Engineer: An arginine sits on a loop of our target, a DUF1579 domain-containing protein from Phyllobacteriaceae, beside strands bearing both acidic and hydrophobic side chains.

The target sequence is MTSTVSQFLTALASDGPSADRAKDMDLYGWLIGSWEMETIHHLGDGTIEKWTGECHFGWVLQGSAIQDIWIRPKRPAPSTMYGTTLRVFDPGSGGWHIIWSDPLNQDYSRQIGRADGKDIVQIGDDSRSLQTRWRFTEITADSFHWIGEERSADSDPWQVTYEHFARRTNS

The starting 70-residue minibinder is DELVEALFEAKQAVKRIFRQVARELREVENGPDANSPEGKARIKELRKILRALYKILRLIEAKYFKALRQ

The predicted pose of the binder on its target:
Amino acid sequence: MTSTVSQFLTALASDGPSADRAKDMDLYGWLIGSWEMETIHHLGDGTIEKWTGECHFGWVLQGSAIQDIWIRPKRPAPSTMYGTTLRVFDPGSGGWHIIWSDPLNQDYSRQIGRADGKDIVQIGDDSRSLQTRWRFTEITADSFHWIGEERSADSDPWQVTYEHFARRTNS
Amino acid sequence: DELVEALFEAKQAVKRIFRQVARELREVENGPDANSPEGKARIKELRKILRALYKILRLIEAKYFKALRQ
């Protein structure tokens, strides 16, 4: 590791959430660590494809944000998705600003995340101008079920396009 | 693989067209004529086009991701 890369990573990463907002950070703080996934991709012709995957979550920006890396399929297979999400709490609104970027597919999304009972809902739009609703459901300390939905207009039903069944990996 | 590359480029091209039409829809919806008969007719037309483009996009995406599996 060069000193340039080390200084960047040291500046980026944080050991924990910001102390003055620790309670607010709990919404996503349980995600910290690494996960492996089975992904169900619901294709437009009505068929499905199954993929392996992995994702990694860490505290960043002095604990004011959480960032992840989502990789499909699981390494070392060549990636068909390699993206990152930055999640930043907004105390003015009580929600989280969320930005997803996947340069391999040129897919970009903006969402607001909030608690929804025991679940987490993330609603917004993407670089196709589709409405998106991404949800973390069935959350436990070591597993979750993620559901990705989209629609082209308010009057259209939500369509499930992706699901992830995730399990925490041991480090 | 020439097929995978061609499908990726087709997927990206349809995404660009969809985004352009969606941008026009937002501009009309947020513009001064949104509630006029002409504006409402244009909005209805653009939504119909977006639904057709969405179907096309979903089918191209399906072909692309299936090709990645080969």

How do they meet?

Analyst: Every structure and binding effect here is computed rather than measured. The binder's first helix lies against the target loops holding that arginine, Arg128, and Asn105. Its second helix crosses the strands, reaching from target Asp156 to Trp51.

Engineer: Does Arg47Lys enhance affinity, reduce it, or neither?

Analyst: It is predicted to be neutral. Neither side chain at this second-helix position keeps contact with the target. The starting design remains the incumbent.

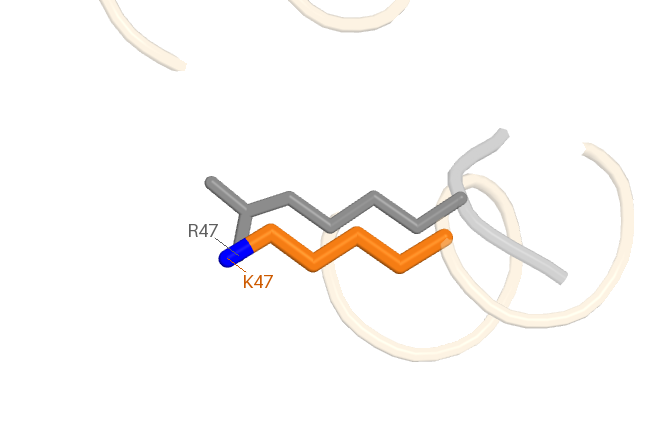
Arg47Lys, old side chain gray and new orange, with no target residue (blue in other close-ups) near enough to draw. Here and below, any dashes link polar atoms that lie close in one sampled model; the text follows the consensus of the predictions, so the two can differ.

Engineer: I'm worried Lys15Tyr might wreck binding. Should I be?

Analyst: No, it is predicted to enhance it. This first-helix position gives up a salt bridge to target Asp107 and hydrogen bonds to the Asn105 and Gln106 backbone, but still rests against Arg128. Meanwhile, binder Phe8 meets target Gln106, binder Lys11 bonds to the Asn105 backbone, and binder Phe18 reaches target Ser129. Those gains may outweigh the loss. This mutant becomes the incumbent.

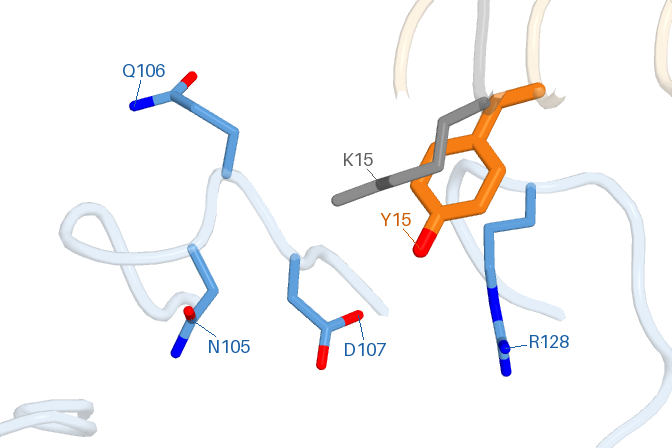
Lys15Tyr with target Asn105, Gln106, Asp107 and Arg128.

Engineer: Is binding better after Leu57Met, or not?

Analyst: Better, yes, as modelled, so it is kept. This second-helix side chain shifts from target Leu130 to Arg128. Unbranched, flexible methionine may fit more easily along the arginine's hydrocarbon stem.

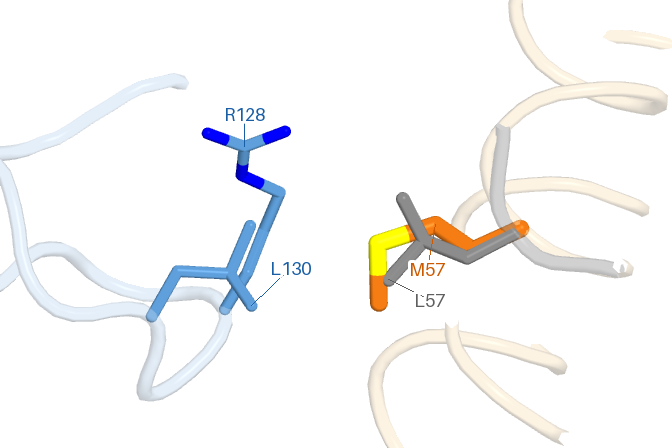
Leu57Met with target Arg128 and Leu130.

Engineer: I'm considering ordering the mutant with Ala22His, Phe65Tyr and Arg69Ala. Is it better or worse than the incumbent?

Analyst: Better; predicted binding improves, and all three carry forward. On the first helix, His22 settles against target Ser129, which alanine only grazed. On the second, Tyr65 keeps target His41 but loses Leu43. Binder Ala69 stays against target Trp51, giving up contact with Glu49 and a hydrogen bond to the Lys50 backbone. No single mutation can take the credit.

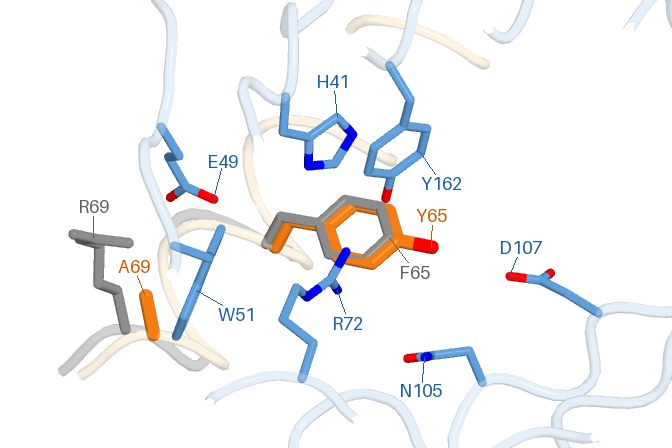
Phe65Tyr and Arg69Ala with target residues including His41, Glu49 and Trp51.

Engineer: Which way does Glu61Asn shift affinity?

Analyst: Downward; predicted affinity drops sharply. Glu61, on the second helix, forms a salt bridge with target Arg128, whereas the shorter, neutral asparagine hardly reaches it. That bridge seems worth the glutamate's closeness to negatively charged target Glu150. Binder Arg58 also trades its bond to the target's His42 backbone for one to Gln159, which may contribute. New packing by binder Phe18 and Tyr65 evidently doesn't compensate, so Glu61 stays.

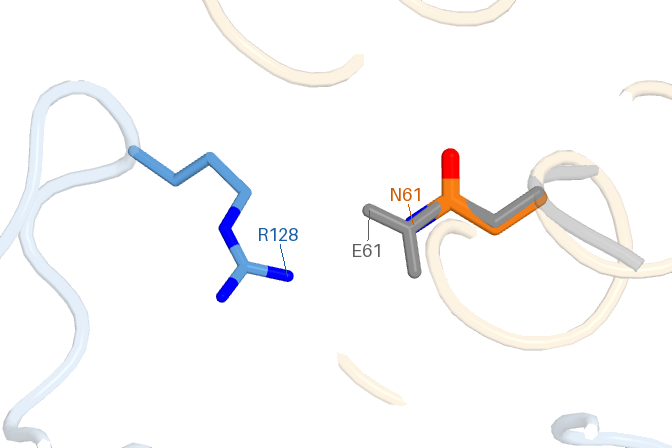
Glu61Asn with target Arg128.

Engineer: How would you classify Asp1Ser, Arg47Lys and Leu50Met together?

Analyst: Neutral, by prediction, so none is kept. Binder positions 1 and 47 have no lasting target contact, while Met50, on the second helix, newly brushes target Ser152. Binder His22 gains hydrogen bonding to target Ser129 as binder Met57 leaves Arg128, changes that may offset each other.

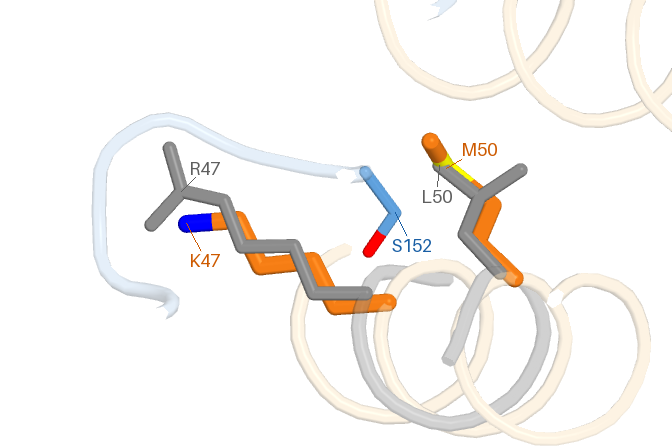
Leu50Met and Arg47Lys with target Ser152.

Engineer: Should I worry about Phe18His?

Analyst: No, it seems to leave predicted binding alone. The first-helix phenylalanine lies against target Ser129, Leu130 and Ser152. Histidine retains Ser129 and adds a hydrogen bond to the target's Arg128 backbone, perhaps repaying the lost packing. The incumbent stands.

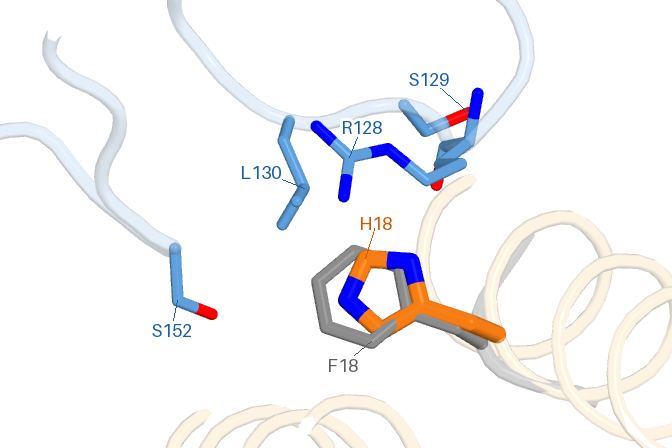
Phe18His with target Arg128, Ser129, Leu130 and Ser152.

Engineer: Is binding better with Tyr15Trp, Leu59Glu and Leu68Phe?

Analyst: No, it is predicted to be far worse, and all are dropped. Binder Trp15 still meets target Arg128, and binder Phe68 still meets target Thr80. On the second helix, Leu59 rests on target Asp45, whereas glutamate only skims Gly44 and Asp45. Repulsion between the acids is plausible, but the bulkier rings could also be responsible.

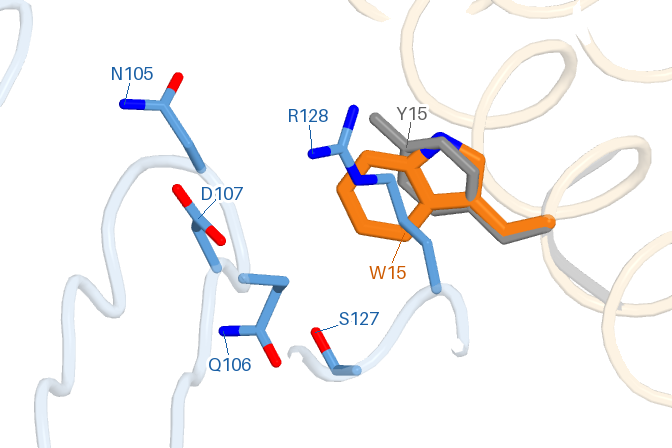
Tyr15Trp with target residues including Asn105, Asp107 and Arg128.

Engineer: If I order Phe18His with Gly31Ser and Leu50Met, do I get a better or worse binder?

Analyst: Neither; computed binding is about the same. Binder His18 bonds to the target's Arg128 backbone and keeps Ser129 and Leu130. Binder Met50 grazes target Ser152, binder Arg19 loses its packing against Arg128, and position 31, in a binder loop, stays uninvolved. Nothing carries forward.

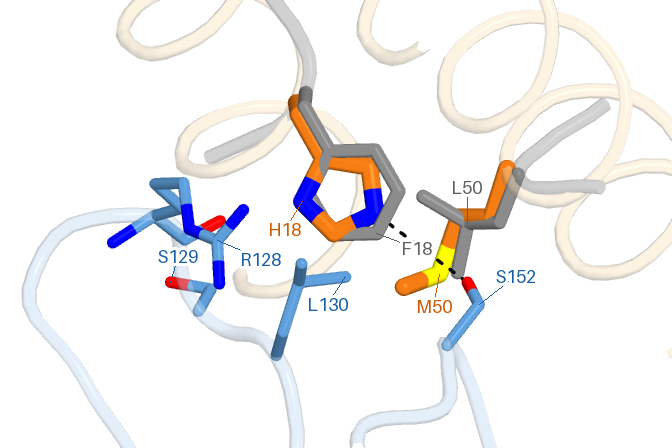
Phe18His and Leu50Met with target Arg128, Ser129, Leu130 and Ser152.

Engineer: Predict the direction for Ala13Thr, Phe18His and Leu50Met.

Analyst: Neither direction; affinity is expected to hold, and so does the incumbent. Binder His18, Met50 and Arg19 behave as in the previous mutant. Position 13, on the first helix, has no steady partner as alanine or threonine.

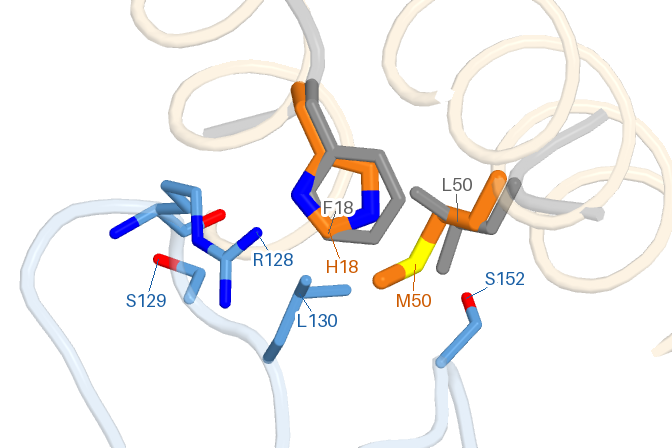
Phe18His and Leu50Met beside target Arg128, Ser129, Leu130 and Ser152.

Engineer: Classify Arg47Lys alone, now on the current incumbent.

Analyst: Neutral again in the predictions, and not adopted. Unlike arginine, the lysine brushes target Ser155, apparently too lightly to matter.

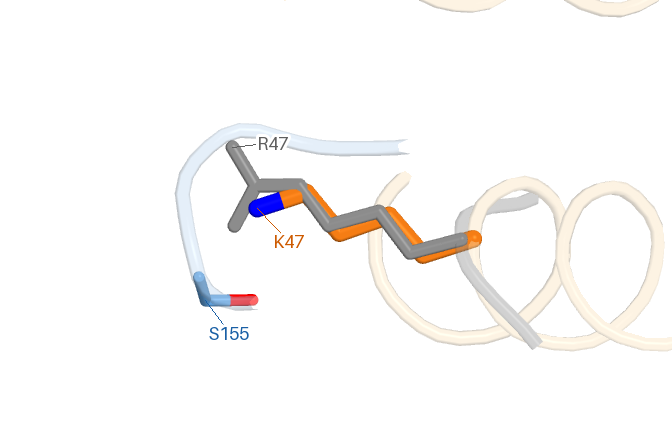
Arg47Lys with target Ser155.

Engineer: Could Arg58Asp wreck binding?

Analyst: Yes, binding is predicted to worsen greatly. Arg58, on the second helix, hydrogen-bonds to the target's His42 backbone and lies against Gly44. The mutant can't be placed reliably, so its contacts are unknown. A short acid presumably can't replace that long hydrogen-bond donor. Arg58 stays.

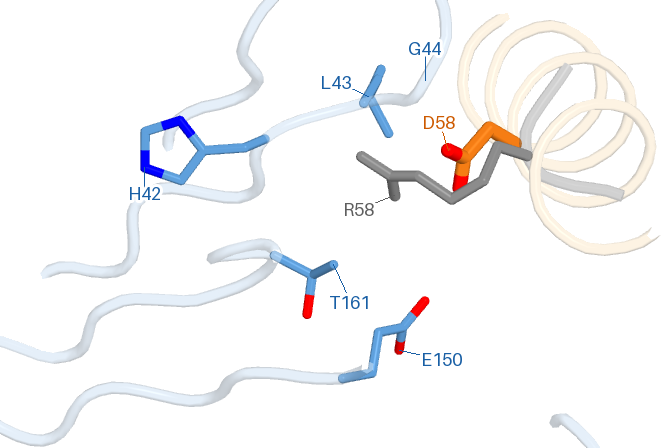
Arg58Asp laid onto the earlier design's pose, with target residues including His42, Gly44 and Glu150.

Engineer: Does Ala6Arg improve binding, or not?

Analyst: Not better; predicted binding is unchanged. Neither residue engages the target from this early first-helix position, and alanine is retained.

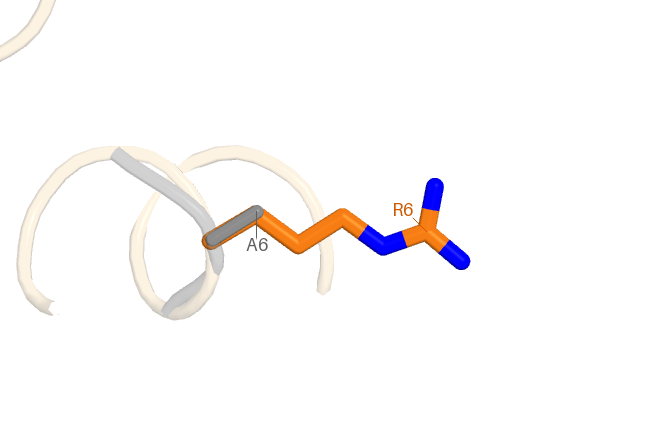
Ala6Arg, with no target residue near enough to draw.

Engineer: Before I order Arg16Ala, is it better or worse than the incumbent?

Analyst: Neither, it is modelled as about the same. This first-helix arginine has no stable target contact to lose, and alanine adds none. The incumbent remains.

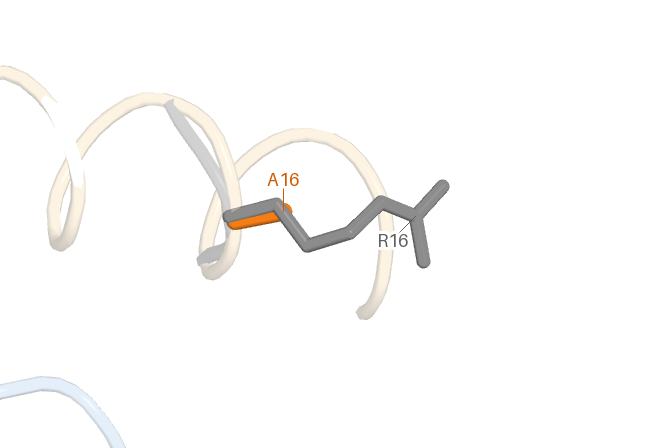
Arg16Ala, with no target residue close enough to show.

Engineer: Which way does Glu5Ala move affinity?

Analyst: Neither way, by prediction, so it isn't kept. Position 5, also on the first helix, stays out of the interface with or without its charge.

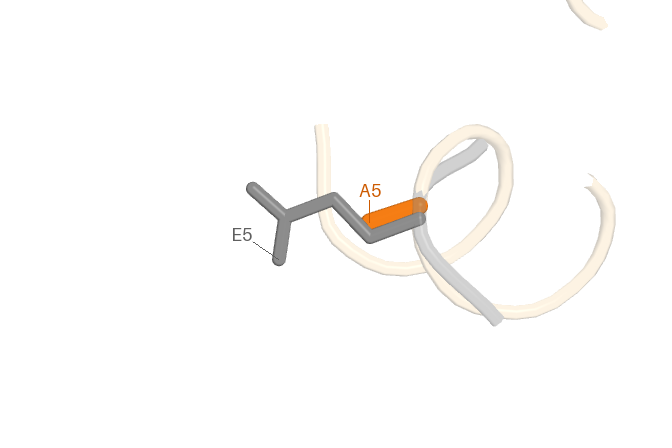
Glu5Ala, with no target residue within drawing range.

Engineer: Is Arg58Tyr affinity-enhancing, affinity-reducing or neutral?

Analyst: Strongly affinity-reducing, as computed. Tyrosine keeps target Gly44 and adds packing and a hydrogen bond with Glu150. However, the bond to the target's His42 backbone disappears, and binder Met57 leaves Arg128. The new contacts appear to be poor substitutes, and the incumbent holds.

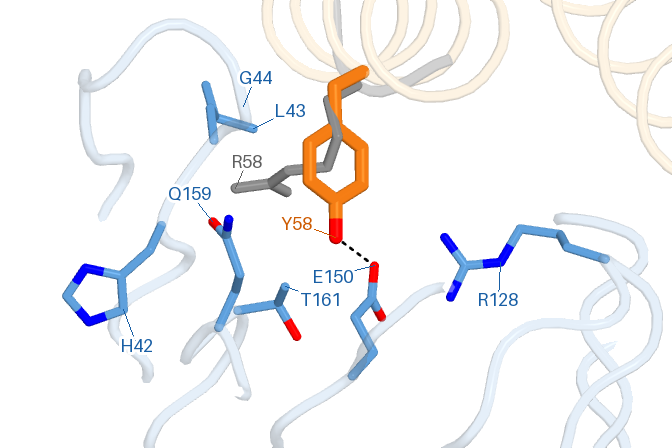
Arg58Tyr with target residues including His42, Gly44, Arg128 and Glu150.

Engineer: Should Arg58Ser concern me?

Analyst: Yes, predicted binding falls steeply, so arginine stays. No dependable bound arrangement emerges to show the new contacts. Like aspartate and tyrosine, serine lacks arginine's positive charge and long, flexible reach, which may be what the target's His42 backbone and acidic surroundings require.

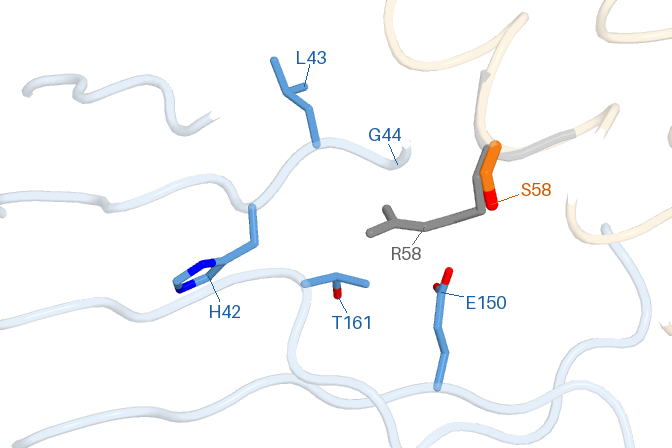
Arg58Ser with target residues including His42, Gly44 and Glu150.

Engineer: Which design is best overall?

Analyst: The one carrying Lys15Tyr, Ala22His, Leu57Met, Phe65Tyr and Arg69Ala. It is predicted to bind far better than the start, with a confidently modelled interface.

Its sequence is DELVEALFEAKQAVYRIFRQVHRELREVENGPDANSPEGKARIKELRKILRALYKIMRLIEAKYYKALAQ

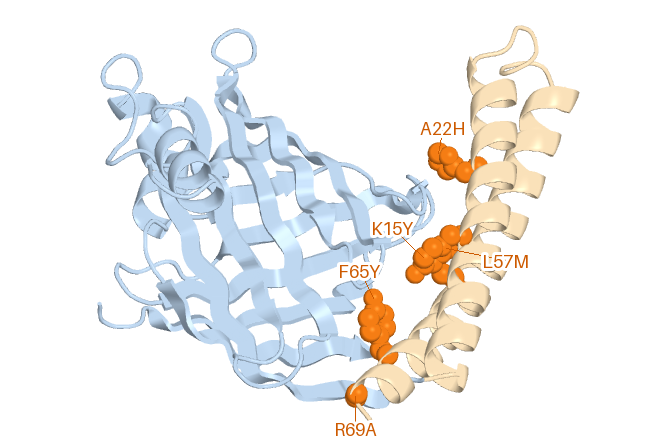
The final complex, target pale blue and binder pale orange, with side chains that differ from the start as orange spheres.

Engineer: So what does this target want from a binder?

Analyst: The predictions favor surrounding target Arg128 with packing from binder Tyr15 and Met57 and a negative charge from Glu61. They also favor arginine at binder position 58, reaching the target's His42 backbone. Position 18 accepts phenylalanine or histidine, while His22, Tyr65 and Ala69 are supported only as a group.

Other modelled contacts go untested: binder Arg51 and Lys66 form salt bridges with target Asp156 and Asp45 respectively, and binder Tyr54 hydrogen-bonds to target Glu150.

The predictions argue against replacing binder Arg58, putting asparagine at 61, or combining Trp15, Glu59 and Phe68. Mutations at binder positions with little or no target contact, such as 5, 6, 16 and 47, bring no expected gain.